# Side-chain replacements in a nanobody designed against ribosomal protein uL11B

The starting design was a 115-residue nanobody (VHH) that could not be placed with confidence on its target, large ribosomal subunit protein uL11B from Halalkalibacterium halodurans. All structures and effects described here were computed, with nothing measured in a laboratory.

Target sequence: MEKVIKQIVTINLEAGKANPAKVGKDLAPTGINLLGFCNQYNEMTKLQLGLVVPAKITIYEDRSFNVKLKTPPAAFLLKKYAGVEKGAAQPGKEVVGSITTQQLRTIAEIKLPDLNTTSIDRAMKIIAGTARNMGINIEDD

Starting nanobody: QLQLVESGGGLVQAGGSMRLSCAASRNVDDYDMGWHRQAPGKQRELVAKIFVSSTDYADSVKGRFTISRDNTKNTVYLQMNSLKVEDTAVYYCAAQRPGFFELYWGQGTQVTVSS

The two are predicted to dock like this:
């Protein structure tokens, strides 16, 4: 009845666009069915195209696996809200975009279930730190 | 509440063109906007998405369909060229805030491509 966990892997993937070539580096050593994983992930995320939706993959000793989806990465959300495609080439030296304090709160609310806090104020500080590291300013509404 | 209203659907011969419009009830400049479609007996599928100027398309429509937006009119368009019978479906406009999984949906507009 009880399955023994061999490994837990979290991988960032574009929704609906997993394929064995994209996941092979991270997952081929685990011995799971790569095409099977990709088909399952793509079906789970087929209506979310355009988002990065991380997969937390629990791999058992019998090479079966369980997939849980996580919230999009903070860096991805910050780029989307700031309207930029890349973070700063030289973090700390250049500003590539900006978001408002309300947008920061929205991002923090989205990320809160995956963060190591229950406080929205602390979550906002975490996301703000990521924004500064990417060259994204936070401006008052 | 954000409301989306599609228009422009109808009957068209294969090889023809059609333009769909999706009017939003308010400003959607910072939304991911998109078109989905559902053929009879099939699951709804993504056709095209646009955020700001960045676009993405399903493989089945690349090179034939173009999504665009006019933010002054809160409207998103789907230009469909070289239409095929398999493009026959109800087309839905959708809006998604970046980072949210839920979508706002329009009521849909029927597109029928005859041979």
């Amino acid at each position: 009845m009880e399955k023994v966990i061999k490994q837990i892997v979290t991988i960032n993937l574009e929704a609906g666009k997993a394929n064995p070539a994209k996941v092979g580096k991270d997952l081929a050593p685990t011995g799971i069915n790569l095409l099977g994983f990709c088909n399952q992930y793509n079906e789970m995320t087929k209506l979310q195209l355009g988002l990065v939706v991380p997969a937390k993959i629990t791999i058992y000793e019998d090479r079966s696996f369980n997939v849980k989806l996580k919230t999009p990465p903070a860096a991805f959300l910050l780029k989307k809200y700031a309207g930029v495609e890349k973070g700063a080439a030289q973090p700390g030296k250049e500003v590539v975009g900006s978001i408002t304090t309300q947008q920061l709160r929205t991002i923090a609310e989205i990320k809160l279930p995956d963060l190591n806090t229950t406080s929205i104020d602390r979550a906002m500080k975490i996301i703000a730190g990521t924004a500064r590291n990417m060259g994204i300013n936070i401006e008052d509404d | 509440q954000l409301q989306l209203v599609e228009s422009g659907g109808g009957l068209v011969q294969a090889g023809g063109s059609m333009r769909l419009s999706c009017a939003a009830s308010r400003n959607v400049d910072d939304y991911d906007m998109g078109w989905h479609r559902q053929a009879p007996g099939k699951q709804r599928e993504l056709v095209a998405k646009i955020f700001v100027s960045s676009t993405d398309y399903a493989d089945s429509v690349k090179g034939r369909f173009t999504i665009s937006r006019d933010n002054t009119k809160n409207t998103v368009y789907l230009q469909m060229n070289s239409l095929k019978v398999e493009d026959t479906a109800v087309y839905y406009c959708a809006a998604q805030r970046p980072g949210f999984f839920e979508l706002y949906w329009g009521q849909g507009t029927q597109v029928t491509v005859s041979s």

Residues are numbered sequentially along each chain, not by an antibody scheme, and CDR1 to CDR3 are the nanobody's binding loops. Each variant was compared with the parent, the best design at that point.

1. F51E+R97S+L103W reduced predicted binding. The replacements put an acid in place of a CDR2 aromatic ring, removed a positive charge from CDR3 and enlarged a hydrophobic side chain in the same loop. Neither design had a reliable placement, so contacts could not explain the difference. The starting design remained the parent.

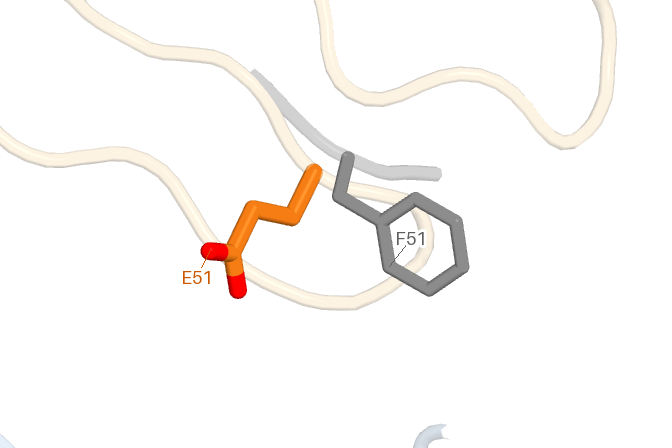
F51E, with the old binder laid onto the new pose and the old side chain gray, the new one orange; target residues, blue in the close-ups, are here too distant to draw. The close-ups each come from a single predicted structure, whose polar contacts are dashed; the discussion ignores those that don't recur across predictions.

2. D32Q+F51E+D56F was also predicted to weaken binding and was dropped. It removed acids from CDR1 and CDR2 while introducing one at position 51, and the placement stayed uncertain. Sharing F51E with variant 1 cast some suspicion on trading that ring for a charge, but the replacement was not isolated.

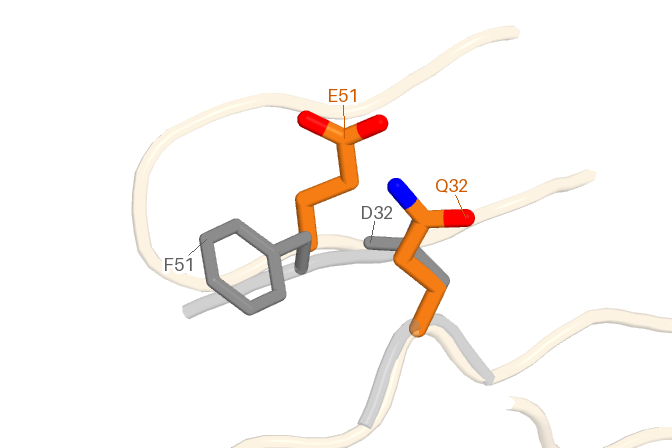
F51E and D32Q, with the old binder laid onto the new pose and no target residue near enough to draw.

3. F100P improved predicted binding and became the parent. The nanobody now took a defined position, with P100 in CDR3 resting against L69 on a target strand. Proline restricts the backbone and may have steadied the loop, although the uncertain starting placement left no phenylalanine contacts to compare.

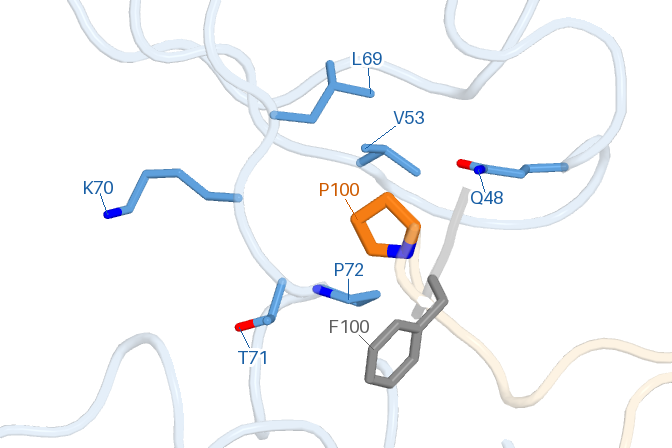
F100P near target Q48, V53, L69 and P72, with the old binder laid onto the new pose.

4. D32R+P98L+G99Y greatly reduced predicted binding and was discarded. In the parent, D32 in CDR1 formed a salt bridge with target K80, P98 lay against the helical target residues K80 and Y81, and G99 grazed target Q48, L51 and P72. The variant had no dependable placement. Arginine facing a lysine, a loop freed from its proline or a bulky ring in place of glycine could each have been responsible.

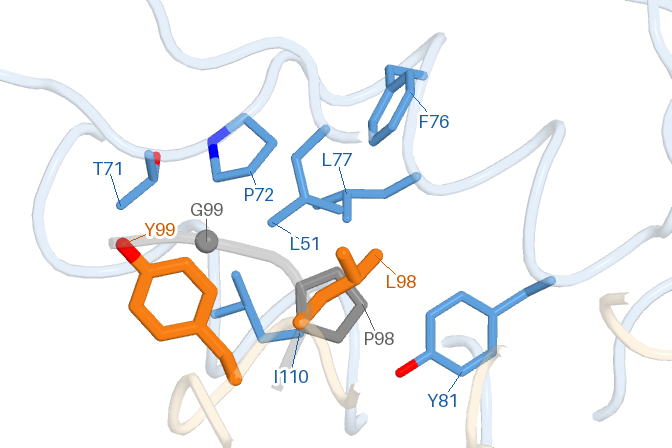
P98L and G99Y among target L51, P72, Y81 and I110.

5. P100F+F101A left predicted binding essentially unchanged, and the parent was kept. Position 100 exchanged its contact with target L69 for a backbone hydrogen bond to Q48 and packing against P113. Position 101, now much smaller, moved from target I110 and P113 to M44. As the nanobody shifted, its D30 lost hydrogen bonds to target Y81 and T106 and settled against I110, near the like charge of E109. The gains and losses may have cancelled.

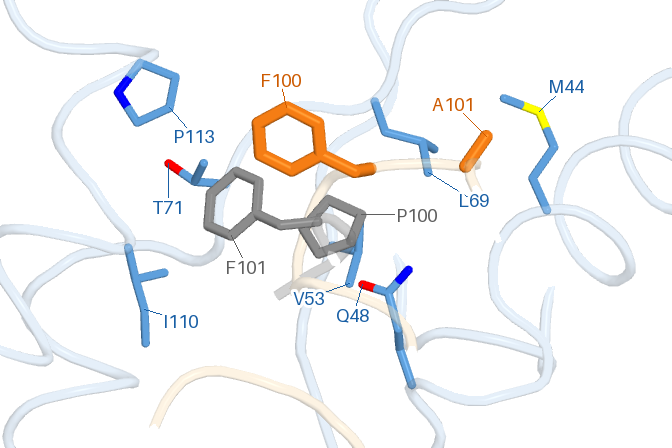
P100F and F101A with target M44, Q48, L69, I110 and P113.

6. F101V was predicted to weaken binding and was not retained. The parent's ring had lain against the helical target residues I110 and P113, whereas with valine the placement became uncertain. Lost hydrophobic contact was a plausible cause. The still smaller alanine had been tolerated in variant 5, perhaps because F100 there supplied another ring for target P113.

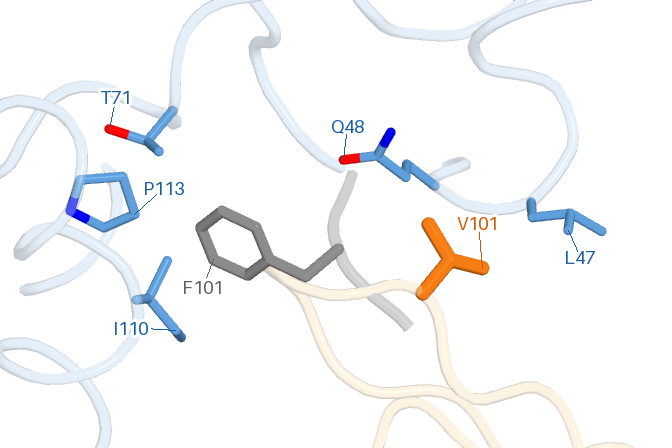
F101V with target L47, Q48, T71, I110 and P113.

7. With F51Y+P98L, predicted binding was sharply reduced, and the parent stood. Both original side chains had rested on target K80 and Y81, and the variant could not be positioned reliably. P98L had now appeared in two large losses, suggesting that the loop depended on proline, though the hydroxyl added at position 51 could also have contributed.

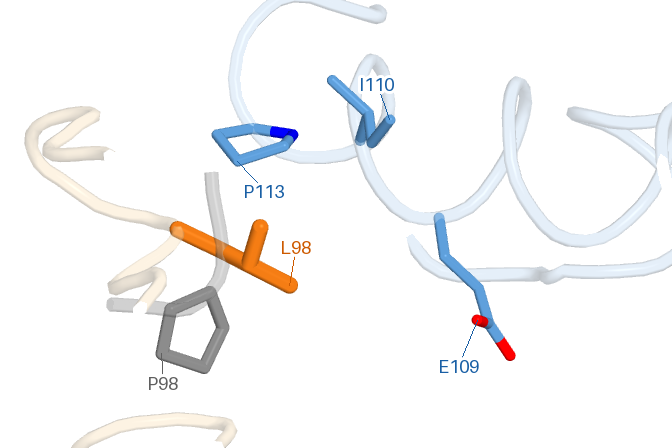
P98L near target E109, I110 and P113, with the old binder laid onto the new pose.

8. D30A+D32G+S54D greatly improved predicted binding, and all three replacements were carried forward. In CDR1, A30 gave up the aspartate's hydrogen bonds to target Y81 and T106 and lay against I110, a suitable neighbor for a methyl group. G32 lost the salt bridge to target K80 and only brushed L47. In CDR2, where serine had made no lasting contact, D54 formed its own salt bridge with K80 and also met target L49.

   The nanobody shifted, bringing its K49 against target L49 and its F51 against target L51. Its D29 gained a backbone hydrogen bond to target Y81, while R97 lost a salt bridge to target E109. Moving the acidic partner of K80 from CDR1 to CDR2 may have allowed a better fit, but no single replacement could be credited.

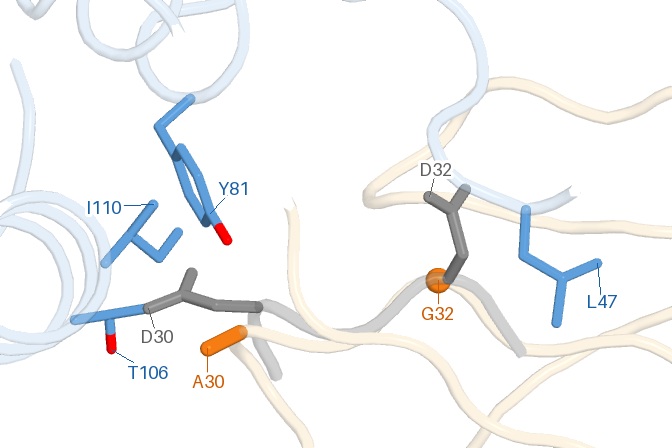
D30A and D32G with target L47, Y81, T106 and I110, the old binder laid onto the new pose.

9. K49V+P100Y made no appreciable difference to predicted binding and was not adopted. In CDR2, valine kept the lysine's packing against target L47 and L49 but could not make its hydrogen bond to the K46 backbone. Y100 left target L69 for P113 and a backbone hydrogen bond to Q48, as phenylalanine had in variant 5. Elsewhere, CDR3 gained contacts with target Q48 and M44 while CDR2 lost some with K80 and Y81, possibly an even trade.

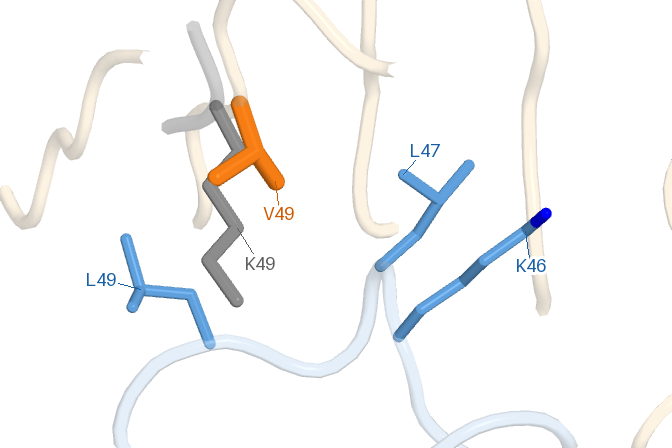
K49V beside target K46, L47 and L49.

10. V52P+D54S was predicted to weaken binding severely and was set aside. In the parent, V52 sat against target K80 and Y81, and D54 paired with K80. The variant lacked a reliable placement. Serine had been workable at position 54 while the nanobody still had D32, so losing the remaining salt bridge to K80 was a reasonable explanation. Proline may also have distorted CDR2.

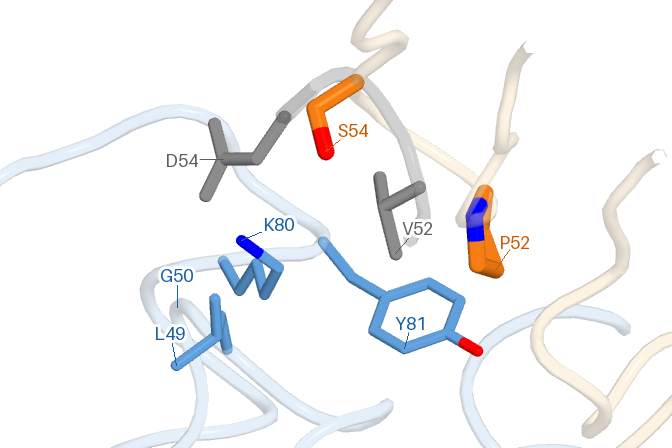
V52P and D54S with target L49, G50, K80 and Y81.

11. A30D+S53T probably reduced predicted binding, so the parent was retained. The restored aspartate still touched target I110, as alanine had, but brought a negative charge close to target E109. Neither serine nor threonine at position 53 made a persistent contact. Repulsion was the more evident explanation, and a new contact between nanobody L103 and target K46 apparently did not compensate.

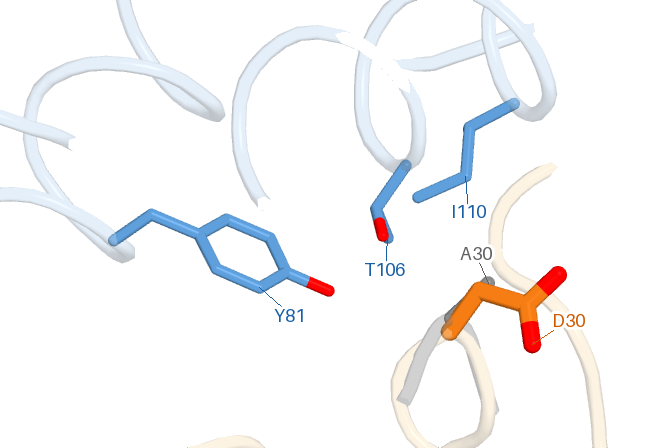
A30D beside target Y81, T106 and I110.

12. G32A+F101A+L103V likewise gave a probable reduction in predicted binding and was not kept. Position 32 lost its faint contact with target L47, position 101 remained marginal near target M44, and V103 met L47 as leucine had. Nanobody H36 gained contact with L47, and P100 traded target L69 for a backbone hydrogen bond to Q48. These small changes pointed to no clear cause.

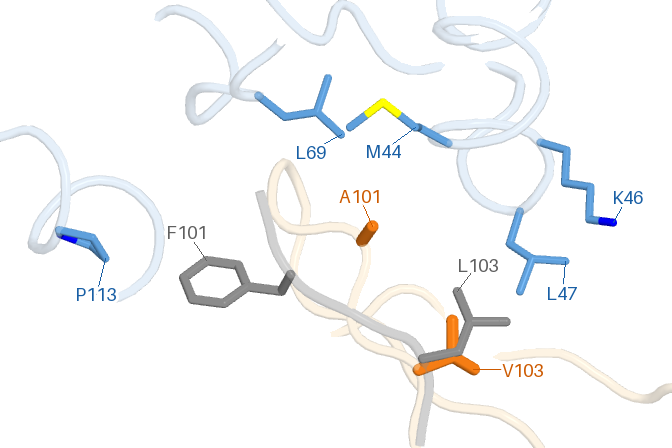
L103V and F101A with target M44, K46, L47, L69 and P113.

13. M33V reduced predicted binding, leaving the parent in place. This CDR1 methionine had only skimmed target L47, valine made no sustained contact, and nanobody F101 gained one with target T71. The contacts did little to explain the loss. A shorter, branched side chain may have altered the packing that supported the loop.

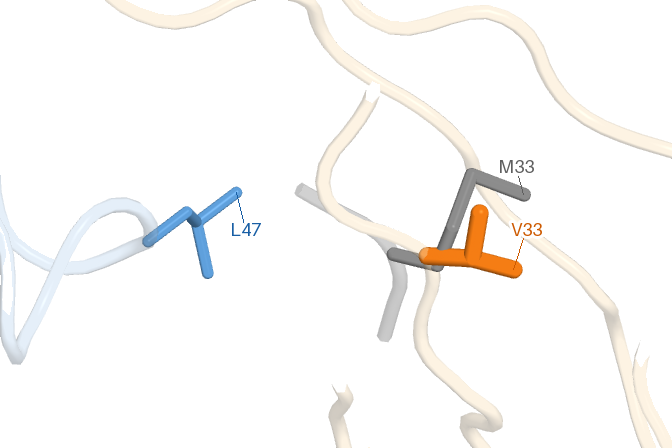
M33V near target L47.

14. R97F+P98D caused a large reduction in predicted binding and was rejected. R97 had donated a hydrogen bond to the backbone of target E109, and P98 had nestled against target L51, P72 and I110. No trustworthy placement remained. A charged aspartate would be poorly suited to that nonpolar patch, although its effect could not be separated from that of the new ring at position 97.

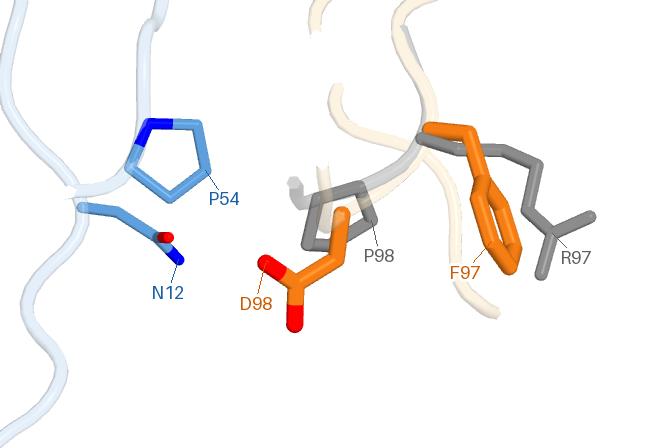
P98D and R97F near target N12 and P54, with the old binder laid onto the new pose.

15. Q96M+P98M+G99E was predicted to weaken binding greatly and was also rejected. In the parent, Q96 hydrogen-bonded to the backbone of target M44 and L47, P98 occupied the nonpolar patch, and G99 made a backbone hydrogen bond to target Q48. The variant's position was unresolved. Methionine offers neither glutamine's amide nor proline's rigidity, and glutamate lacks glycine's backbone freedom, so any of the three could have disrupted CDR3.

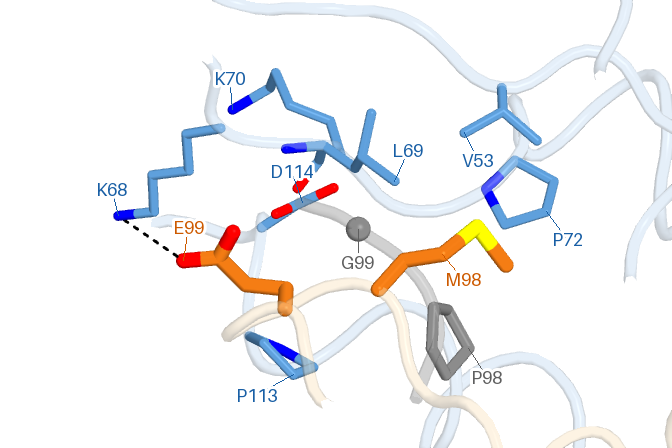
P98M and G99E near target V53, L69, P72 and P113, with the old binder laid onto the new pose.

16. M33Y+G99E+P100L reduced predicted binding and was not carried forward. The nanobody adopted a different pose, in which Y33 lightly touched target L49 in place of L47. E99 lost the backbone hydrogen bond to target Q48 and only grazed P113, while L100 kept no regular contact where proline had met target L69. The result was consistent with a need for glycine at position 99, without isolating it.

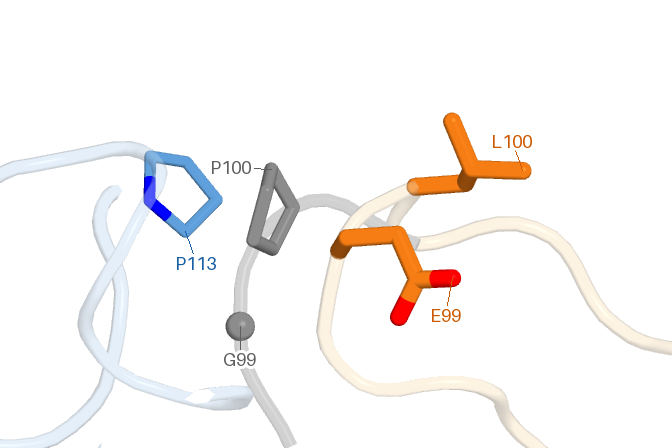
G99E and P100L near target P113.

17. R97L+P100F was predicted to strengthen binding, and both replacements were kept. L97 gave up the arginine's hydrogen bond to the target E109 backbone and made only glancing contact with Q48. F100 left target L69, laid its ring against P113 and formed a backbone hydrogen bond to Q48. Nanobody Q96 gained a hydrogen bond to target Q48, and F101 settled against target M44.

    Aromatic rings pack well against proline, and the closer engagement of CDR3 may explain the gain. However, similar contacts had brought no net benefit in variants 5 and 9, and proline had outperformed phenylalanine in variant 3. The value of F100 therefore appeared to depend on the accompanying residues.

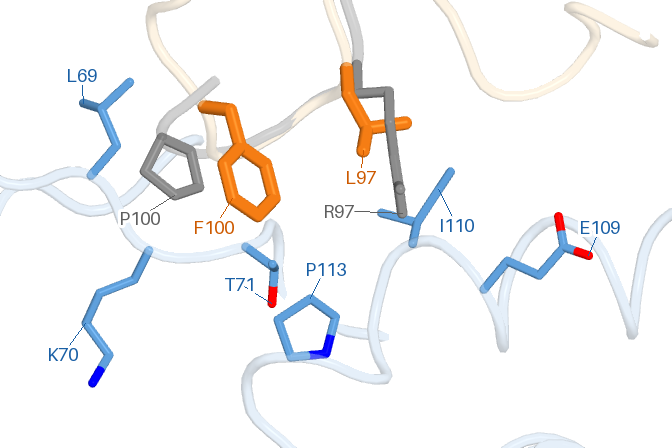
P100F and R97L with target L69, E109, I110 and P113.

Variant 17 was the best design overall, with a confidently modelled interface and greatly improved predicted binding relative to the start. It differed from the starting design by D30A+D32G+S54D+R97L, position 100 having returned to phenylalanine.

Final nanobody: QLQLVESGGGLVQAGGSMRLSCAASRNVDAYGMGWHRQAPGKQRELVAKIFVSDTDYADSVKGRFTISRDNTKNTVYLQMNSLKVEDTAVYYCAAQLPGFFELYWGQGTQVTVSS

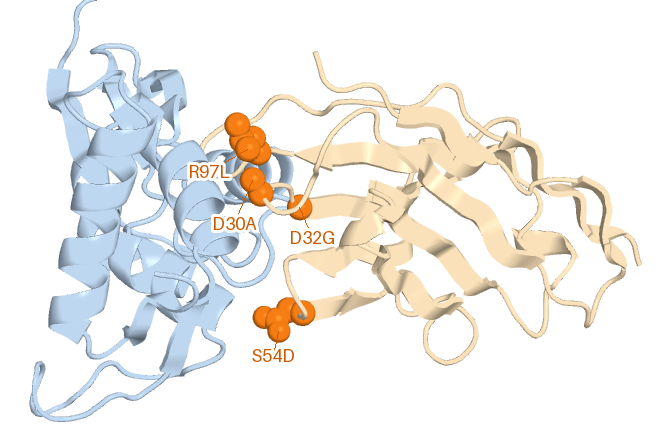
The whole final complex, with the target pale blue, the nanobody pale orange and the side chains that differ from the start as orange spheres.

Taken together, the predictions favored a CDR3 that combined hydrogen bonds around target M44, L47 and Q48 with nonpolar packing nearby. Glutamine at position 96 and the backbone at positions 99 and 100 supplied the hydrogen bonds. Proline at 98 fitted against target L51, P72 and I110. In the final setting, an aromatic residue at 100 covered target P113, and hydrophobic residues at 101 and 103 met target M44 and L47. Arginine at 97 was dispensable there.

In CDR2, the predictions favored nonpolar side chains at 51 and 52 against target K80 and Y81, with an acid at 54 to pair with K80. In CDR1, they favored small, uncharged residues at 30 and 32 alongside that acid, and methionine at 33. Nanobody K49 and the framework residues H36 and L46 added contacts around target K46 and L47.

The changes to avoid on this evidence were replacing P98 or G99, leaving target K80 without an acidic partner, making position 51 more polar and probably placing an acid at 30 near target E109. Those cautions came from combined replacements and so remain inferences about the individual positions. Only M33V and, in a parent carrying P100, F101V were predicted to weaken binding on their own.